Designing a nanobody against a greasy helix ringed by positive charge

The target is an anti-sigma factor antagonist from Thermomonosporaceae, and the binder is a nanobody, a single-domain antibody of 123 residues. The site poses a mixed chemical problem. One target helix offers nonpolar Leu76, Ile80 and Trp83, but the same helix carries Lys84 and Arg88, and a neighboring segment adds Arg113 and His114. A binder must cover the greasy surface while giving the positive charges something to pair with. Everything below is computed, not measured: each structure is a model, and each reported effect rests on how favorably a structure prediction model rates the interface. Whether any of these designs binds in reality is unknown.

Target sequence: MPHGAGEPADTTPPDPLRIRSGTRGPCLVVAAEGELTILTADLLREHVLADMRALTGPPLVVLDVGEVSFCDSSGLNALIVLWKAAHRADGELVLARPERRFRTIIERSGLDRHLIAHPSADEAVEALTRR

Starting nanobody sequence: QVQLVESGGGLAKPGGSLRLSCVATGTISNFLSMGWYRQAPGKDRELVAEILILGGTNYADSVKGRFTISRDDAKNAVYLQMSDLKSEDTAVYYCNIEELGRRRRRSGLTDYWGQGTRVTVSS

The predicted pose of the binder on its target:
């Protein structure tokens, strides 16, 4: 997947969020690096929604956030939207490798029992494929 | 059992305003989102605006700055204030509330939908 999407060419600033997508077995694995804020949340949301629409059947999504250094309420809103989209399609979305601050935000929002986190992408993929 | 009752649709001129209302009957104990979707003839249903459990709002790009979503918890209501209406806003508008499930391995959402209220913007 290309980076820097949506920006005009010649004077592009560095992306504050980088996104890579791929598949492992039946799972869509999306890795994000950088900050999830009001400036970047739409980029992540649109990218993952497009990836899910390209799948056949219920989406099984692992969102690897191990390289996400900061997430505010805009980032959480995007994650909620993505989680909803996966469930509406009879799929599932889980997180992999959230850092302690990231986990704390999810727990304080009351979403930790629904937006499930795994310590690695491999474990997340295994959990979704056993279902 | 939860039912959604919509009101406020109708005919408007371009540049005009309408206020859509949606009142939930029954108890919603664990909502994830409340919002409005619309469907124009021949098009897929699309999100217009929503309020998420943490208070964040999302708007379709086509309505940003013109529409405002709000809620009134005491009345179990969600509202869509539509201003500067355009012909492209003509559609059936549906109220949606999503409730979180309680079990990890089951579908995590229960969707409630209204019957829809028609908005027509024409000169």
């Amino acid at each position: 997947m290309p980076h820097g999407a949506g920006e005009p060419a010649d004077t592009t600033p560095p992306d504050p969020l980088r996104i890579r997508s791929g598949t492992r077995g039946p799972c869509l694995v999306v890795a994000a690096e950088g900050e999830l804020t009001i400036l970047t949340a739409d980029l992540l949301r649109e990218h993952v929604l497009a990836d899910m629409r390209a799948l056949t059947g219920p989406p099984l999504v692992v969102l690897d956030v191990g390289e996400v250094s900061f997430c505010d309420s805009s980032g959480l809103n995007a994650l909620i939207v993505l989680w909803k989209a996966a469930h509406r399609a009879d799929g599932e979305l889980v997180l992999a490798r959230p850092e302690r601050r990231f986990r704390t935000i999810i727990e304080r929002s009351g979403l930790d029992r629904h937006l499930i986190a795994h310590p690695s992408a491999d474990e997340a993929v295994e959990a979704l494929t056993r279902r | 059992q939860v039912q959604l009752v919509e009101s406020g649709g109708g005919l408007a001129k371009p540049g005009g305003s309408l206020r859509l209302s949606c009142v939930a009957t029954g108890t919603i104990s664990n909502f994830l989102s409340m919002g409005w979707y619309r469907q124009a003839p021949g098009k897929d249903r699309e999100l217009v605006a929503e309020i998420l459990i943490l208070g964040g709002t999302n708007y379709a790009d086509s309505v940003k700055g013109r529409f405002t979503i709000s809620r009134d918890d005491a009345k179990n209501a969600v509202y869509l204030q539509m201003s500067d209406l355009k012909s492209e806003d003509t559609a059936v508008y549906y109220c949606n509330i999503e409730e979180l499930g309680r079990r990890r391995r089951r579908s995590g959402l229960t969707d409630y939908w209204g019957q829809g209220t028609r908005v027509t913007v024409s000169s």

Residues are counted straight along each chain, not by an antibody numbering scheme. In the starting model, binder Leu32 in CDR1 packs against target Ile80, Trp83 and Lys84, while Leu52 and Leu54 in CDR2 cover Asn77, Leu76, Ile80 and Ser109. In CDR3, Leu100 and Leu109 lie against Trp83. The charges are answered by binder Glu50, which forms a salt bridge with Lys84, and by Glu98, which pairs with both Lys84 and Arg88. Ser33 and Tyr37 add hydrogen bonds to Lys84 and Arg88. This is the first current lead.

The first variant carries Leu32Glu/Gly101Asn, one mutation in CDR1 and one in CDR3. Its predicted affinity is lower than the lead's. Leu32 packs on Ile80, Trp83 and Lys84, whereas Gly101 only grazes His114. With both mutations the model finds no binding arrangement it trusts, so there are no new contacts to read. A likely reason is that Glu puts a charge against Ile80 and Trp83, although nearby Lys84 might have welcomed it. The lead is unchanged.

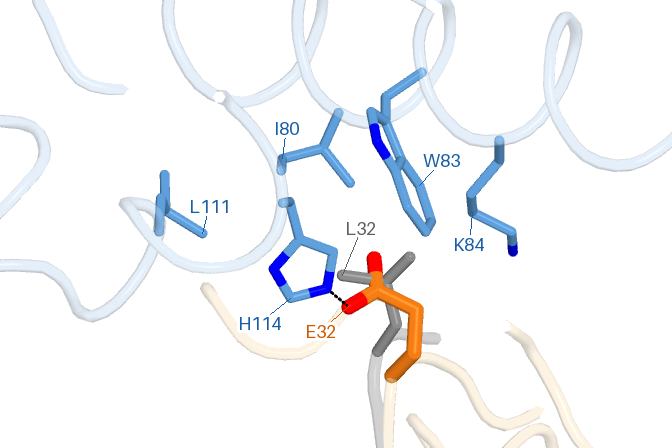
Leu32Glu, with the old side chain in gray, the new one in orange and target residues including Ile80, Trp83 and Lys84 in blue. Here and below, any dashes link polar atoms that lie close in one sampled model; a bond that most other predictions lack is treated as absent in the text.

Next comes Leu52Asn/Leu54Phe, a pair within CDR2. The pair is predicted to weaken binding. Leu52 starts out against Asn77 and Ile80, and Leu54 against Leu76, Ile80 and Ser109; the variant again yields no reliable placement. Asn is polar and probably makes a poorer partner for Ile80, but the two mutations cannot be separated here. The starting design remains the lead.

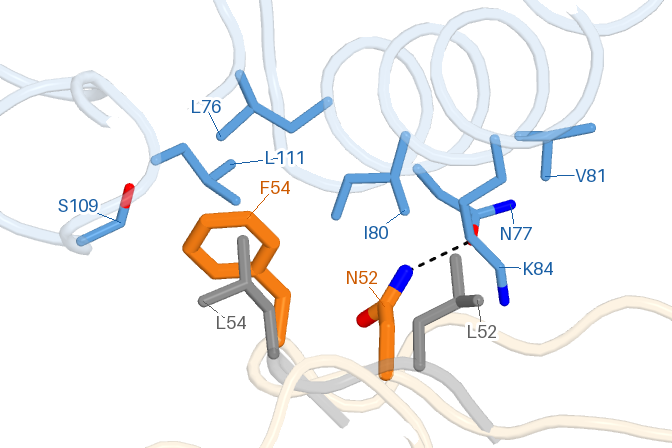
Leu54Phe and Leu52Asn, drawn with target residues including Leu76, Asn77, Ile80 and Leu111.

Another variant, Leu54Phe/Leu100Ala, pairs the same Phe with a CDR3 mutation. Here predicted affinity is much higher. Phe54 keeps the contacts of Leu54 with Leu76, Ile80 and Ser109, adds Leu111, and makes a backbone hydrogen bond to Asn77. Ala100, though smaller, still touches Trp83 and His114. Nearby, Ile53 now packs on Ile80 and Leu111, and Ser107 hydrogen-bonds to His114, while Leu52 gives up Ile80. The larger aromatic ring plausibly covers more of the nonpolar patch, but the gain belongs to the pair, since neither mutation is tested alone. This variant becomes the current lead, with Phe54 and Ala100.

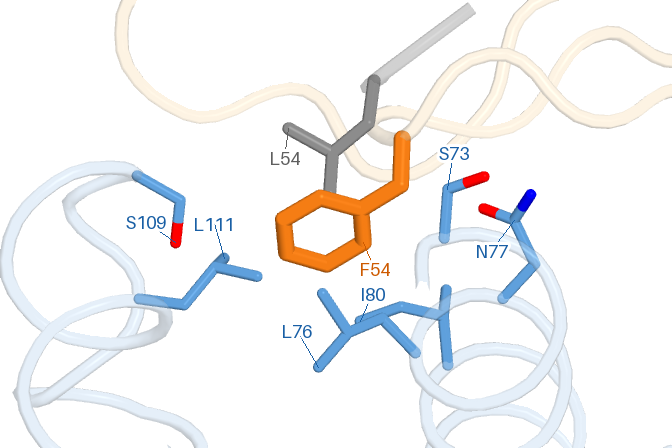
Leu54Phe, drawn with target residues including Leu76, Ile80, Ser109 and Leu111.

Phe54Leu/Leu109Tyr returns position 54 to its original residue and changes a CDR3 leucine. The double mutation is expected to reduce affinity greatly. In the lead, Phe54 covers Leu76, Ile80, Ser109 and Leu111, and Leu109 packs on Trp83, Lys84 and Arg88. Neither replacement has a dependable position in the model. Leu54 is smaller than Phe54 and probably covers less of the patch, yet Tyr109 could be just as responsible. The lead stands.

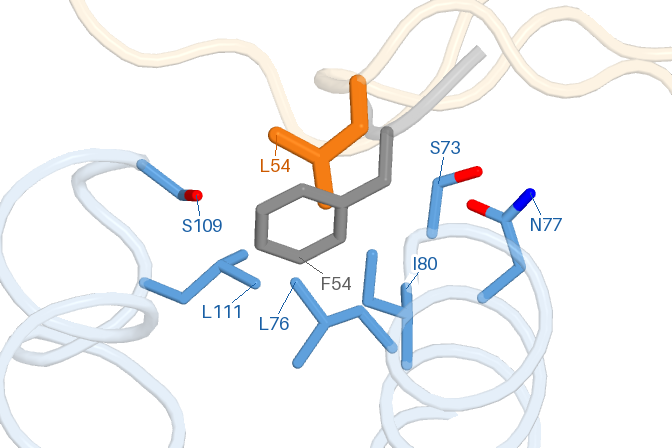
Phe54Leu, drawn with target residues including Leu76, Ile80 and Leu111.

Glu98Tyr/Arg102Tyr changes two charged CDR3 residues to aromatic ones. Binding is predicted to weaken severely. Glu98 forms salt bridges with Lys84 and Arg88, whereas Arg102 sits near Arg113, a target residue of the same charge. The model gives no confident view of either tyrosine. Removing Arg102 should ease a repulsion, so the lost negative charge at 98 is the more natural suspect, though not an isolated one. The lead is kept.

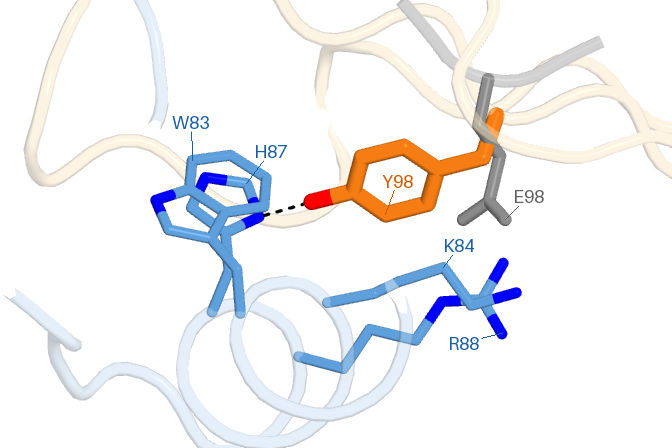
Glu98Tyr, drawn with target residues including Lys84 and Arg88.

Gly108Val is a single mutation in CDR3. It is predicted to strengthen binding by a large margin. The new side chain does little itself: Gly108 brushes Trp83 and His87, and Val108 only brushes Trp83. The gains lie elsewhere, where Arg102 hydrogen-bonds to the backbone of Arg113 and packs on His114, and Arg106 reaches Arg131. Gly is unusually flexible, so Val may help by steadying the loop, an inference that the contacts cannot confirm. Because the mutation stands alone, the effect is its own, and the variant is the new lead.

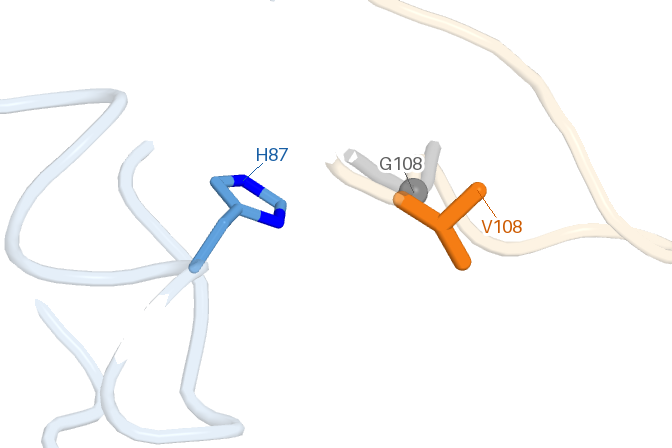
Gly108Val, drawn with target residue His87.

The variant Leu52Val/Ser107Asp touches CDR2 and CDR3 together. Its predicted affinity falls far below the lead's. Leu52 now packs on Asn77 and Val81. Ser107 is busy, packing on Trp83 and His114, hydrogen-bonding to His114, and making a backbone hydrogen bond to His87. No trustworthy arrangement emerges after the change. Val is smaller than Leu and may fill its place less well, but the share due to Asp107 is unknown. The lead does not move.

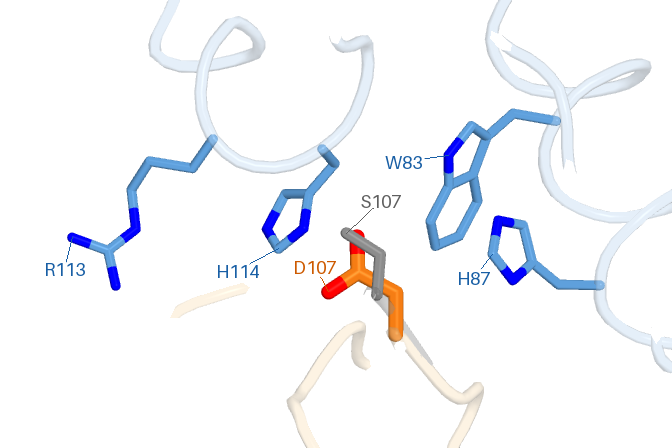
Ser107Asp, drawn with target residues Trp83, His87, Arg113 and His114.

Glu98Leu/Leu109Glu in effect swaps a charged and a nonpolar residue within CDR3. The swap is expected to reduce affinity strongly. Leu98 packs on Trp83 and Lys84 but cannot form the salt bridges of Glu98, and Glu109 finds no lasting partner on the target. The whole pose shifts: Tyr37 and Asn96 hydrogen-bond to Arg88 and Leu32 moves onto His114, but Leu32 leaves Lys84, Ala100 leaves Trp83, and Arg102 loses the Arg113 backbone. The likely lesson is that a negative charge helps only where it can reach its partners. The lead holds.

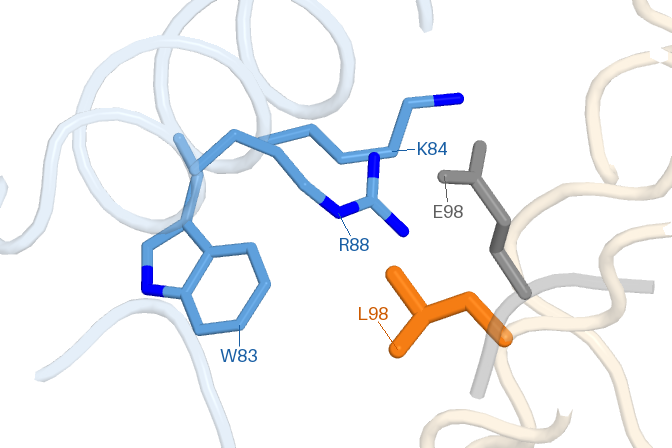
Glu98Leu, drawn with target residues Trp83, Lys84 and Arg88.

With Ser107Asn/Leu109Tyr, both mutations again fall in CDR3. A large loss of affinity is predicted. Ser107 has its contacts with Trp83, His87 and His114, and Leu109 lies on Trp83, Lys84 and Arg88; in the variant, neither new residue can be placed with confidence. Tyr is bulkier and more polar than Leu, which may suit this spot poorly, but Asn107 could contribute too. The lead carries on.

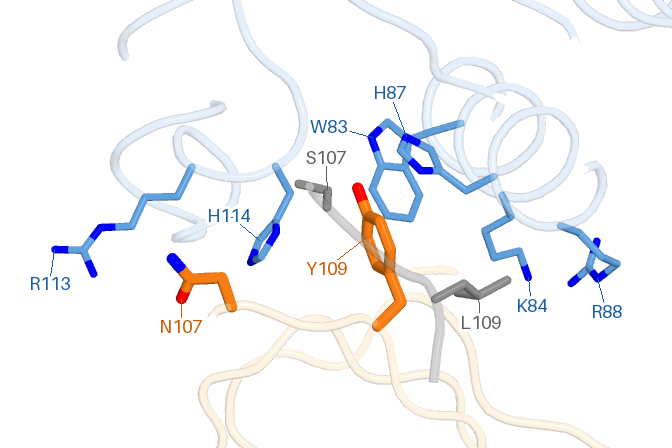
Ser107Asn and Leu109Tyr, laid onto the earlier design's pose, with target residues including Trp83, His87 and His114.

Ser107Gln tests position 107 by itself. This mutation is predicted to weaken binding greatly, even though Gln107 retains every contact of Ser107 and adds a hydrogen bond to the backbone of Arg113. Phe54 also gains Asn77. Against that, Leu32 loses Leu111, Ile53 loses Ile80, and Arg102 loses His114. Perhaps the longer side chain disturbs its surroundings, but the contacts do not fully explain so large a drop. Ser107 stays in the lead.

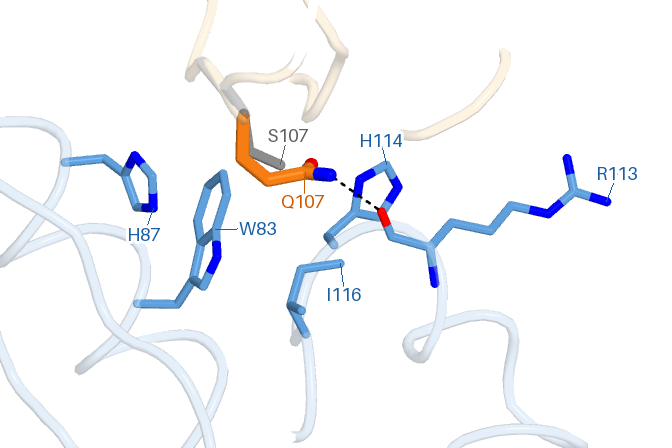
Ser107Gln, drawn with target residues including Trp83, His87, Arg113 and His114.

In CDR2, Leu52Phe/Ile53Val alters two neighbors. Predicted affinity is far lower. Phe52 packs on Asn77 and Ile80 in place of Asn77 and Val81, while Val53 merely skims Ser109 and Leu111, where Ile53 had packed on Ile80 and Leu111. Thr57 gains a backbone hydrogen bond to Asn77, but Phe54 loses its own, along with its packing on Ile80, and Leu32 leaves Leu111. A second large ring at 52 may crowd Phe54, though the smaller Val53 is also a candidate. The lead is not replaced.

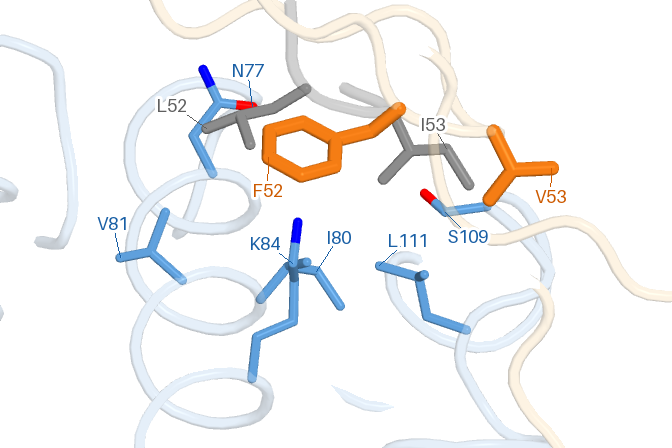
Leu52Phe and Ile53Val, drawn with target residues including Asn77, Ile80, Val81 and Leu111.

Glu50Arg reverses one charge in CDR2. On its own, it is expected to reduce affinity sharply. Glu50 forms a salt bridge with Lys84; Arg50 would set positive against positive, and the model no longer offers a confident pose. Repulsion is the simplest explanation, and no second mutation shares the blame. Glu50 remains in the lead.

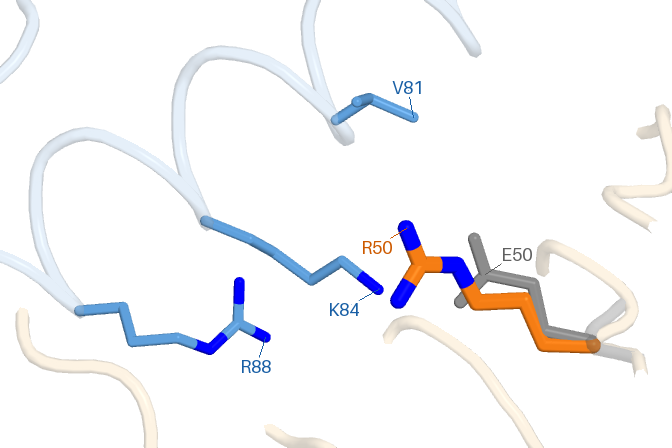
Glu50Arg, laid onto the earlier design's pose, with target residues Val81, Lys84 and Arg88.

Leu52Glu/Leu109Met changes two of the packing leucines. The combination is predicted to weaken binding by a wide margin. Leu52 rests on Asn77 and Val81, Leu109 on Trp83, Lys84 and Arg88, and the model cannot confidently place their replacements. Glu52 brings charge to a packing position, a probable handicap, while Met109 stays nonpolar; still, the pair hides the separate effects. The lead persists.

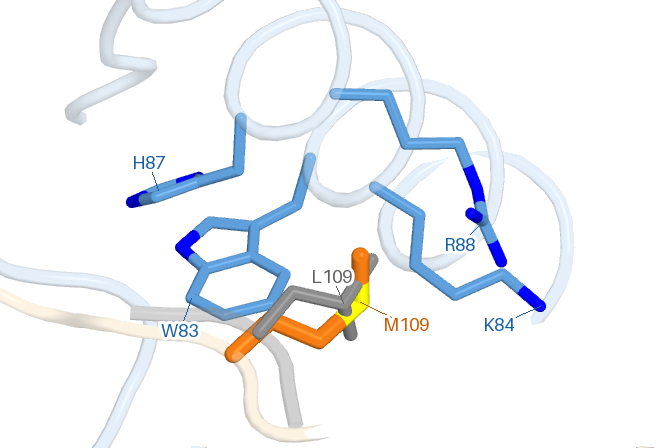
Leu109Met, drawn with target residues Trp83, Lys84, His87 and Arg88.

Ile53Arg/Asn58Phe also works within CDR2. Predicted affinity is higher, a plain gain. Ile53 packs on Ile80 and Leu111; Arg53 instead hydrogen-bonds to the backbone of Ser109, despite lying near the like-charged Arg113. Phe58 has no steady target contact. In CDR1, Ser29 makes a backbone hydrogen bond to Arg113, and Asn30 packs on Arg113 and hydrogen-bonds to His114. Some contacts go: Leu32 with Leu111, Arg106 with Arg131, and the Ser107 hydrogen bond to His114. The new polar contacts may outweigh these losses, but the credit stays with the pair. This variant is now the current lead.

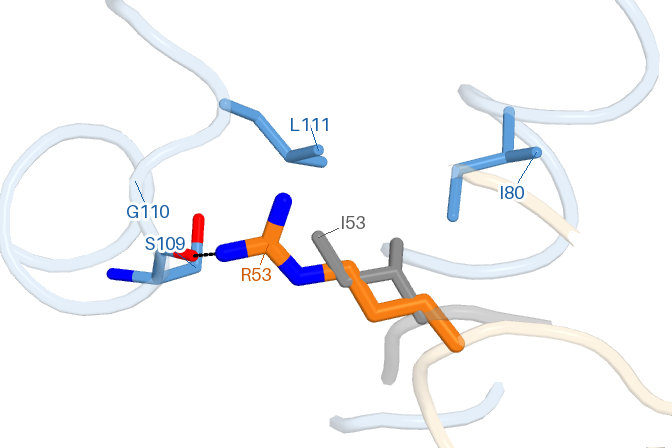
Ile53Arg, drawn with target residues Ile80, Ser109, Gly110 and Leu111.

Ser29Asn/Phe54Tyr joins a CDR1 mutation to one in CDR2. It is predicted to weaken binding heavily. Yet Asn29 keeps the backbone hydrogen bond to Arg113, and Tyr54 keeps all the packing of Phe54, from Ser73 to Leu111, and adds a hydrogen bond to the backbone of Ser109. The listed contacts therefore do not explain the drop. One possibility is that Tyr's polar hydroxyl is costly in a mostly nonpolar patch. The lead keeps Ser29 and Phe54.

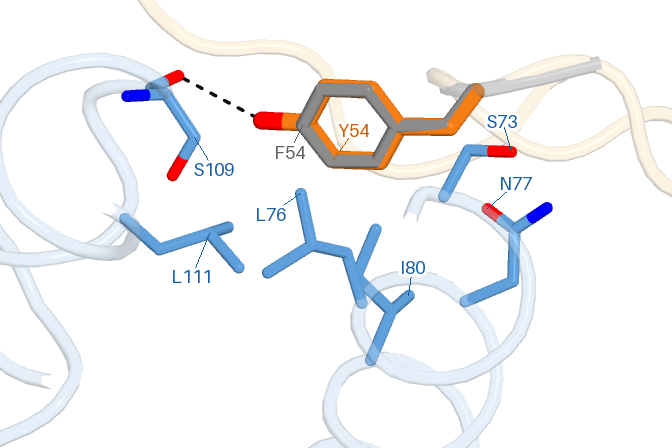
Phe54Tyr, drawn with target residues including Leu76, Ile80, Ser109 and Leu111.

Ser33Thr/Phe54Tyr repeats the tyrosine with a different partner. Again predicted affinity is much lower. Thr33 packs on Lys84 where Ser33 hydrogen-bonds to it, and Tyr54 once more matches Phe54 and adds the Ser109 backbone. Arg106 gains Arg131 and Leu109 gains His87, but Ser107 loses its hydrogen bond to the backbone of His114. The lost Lys84 hydrogen bond may matter, and Tyr54 is now present in two weakened variants, though never alone. The lead is retained.

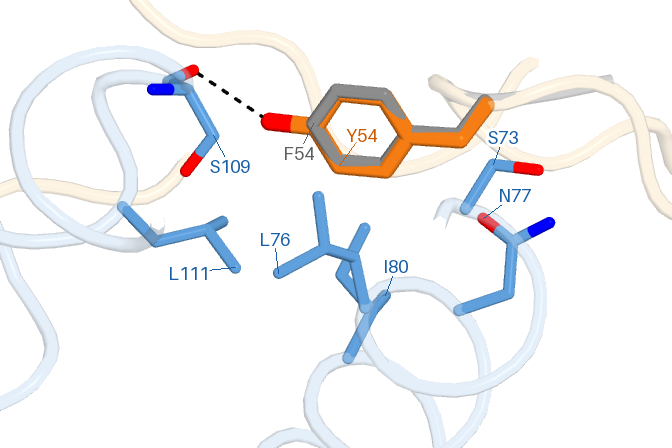
Phe54Tyr, here from the variant with Ser33Thr, drawn with target residues including Leu76, Ile80, Ser109 and Leu111.

Ser107Pro is a single mutation in CDR3. Predicted affinity is essentially unchanged. Pro107 still packs on Trp83 and His114 and adds Ile116, but it loses the backbone hydrogen bond to His87 and the side-chain hydrogen bond to the backbone of His114. Leu109 gains Arg88, while Arg102 lets go of Ile116. Extra nonpolar packing may offset the lost hydrogen bonds. With no clear advantage, the variant does not displace the lead.

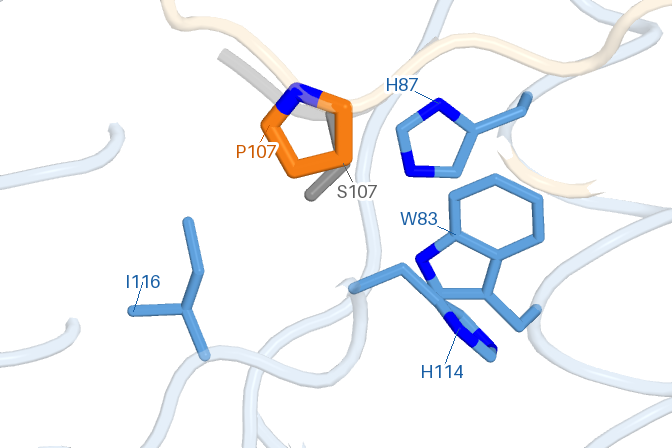
Ser107Pro, drawn with target residues Trp83, His87, His114 and Ile116.

The overall best is therefore the variant that introduced Ile53Arg/Asn58Phe, which also carries Leu54Phe, Leu100Ala and Gly108Val. Its predicted affinity is far higher than that of the starting design.

Final nanobody sequence: QVQLVESGGGLAKPGGSLRLSCVATGTISNFLSMGWYRQAPGKDRELVAEILRFGGTFYADSVKGRFTISRDDAKNAVYLQMSDLKSEDTAVYYCNIEEAGRRRRRSVLTDYWGQGTRVTVSS

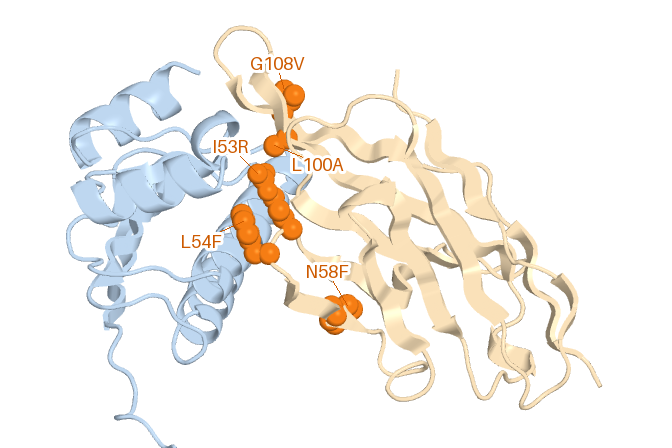
The whole final complex, with the target in pale blue, the binder in pale orange and the side chains that differ from the start as orange spheres.

What, then, does this target want from a binder? The predictions most clearly favor a negative charge facing Lys84: Glu50 does this, and reversing it alone is costly. Glu98, which pairs with Lys84 and Arg88, looks similarly valuable, though it changes only alongside other residues. The patch around Leu76, Ile80 and Leu111 appears to want a large, purely nonpolar ring, as in Phe54; Leu and Tyr there both accompany large losses, but always with a second mutation. Leu is the safest choice at 52 and 109, where every substitution tried comes with a loss, again never alone, and a nonpolar residue at 32 is a sensible default. At 53, Arg can reach the Ser109 backbone, although its benefit is tied to Phe58. Ala suffices at 100 beside Phe54. Position 107 tolerates Ser or Pro but not the longer Gln, and Val at 108 helps with hardly any contact of its own. Above all, the predictions advise against placing positive charge beside Lys84, and against judging a mutation by its contacts alone.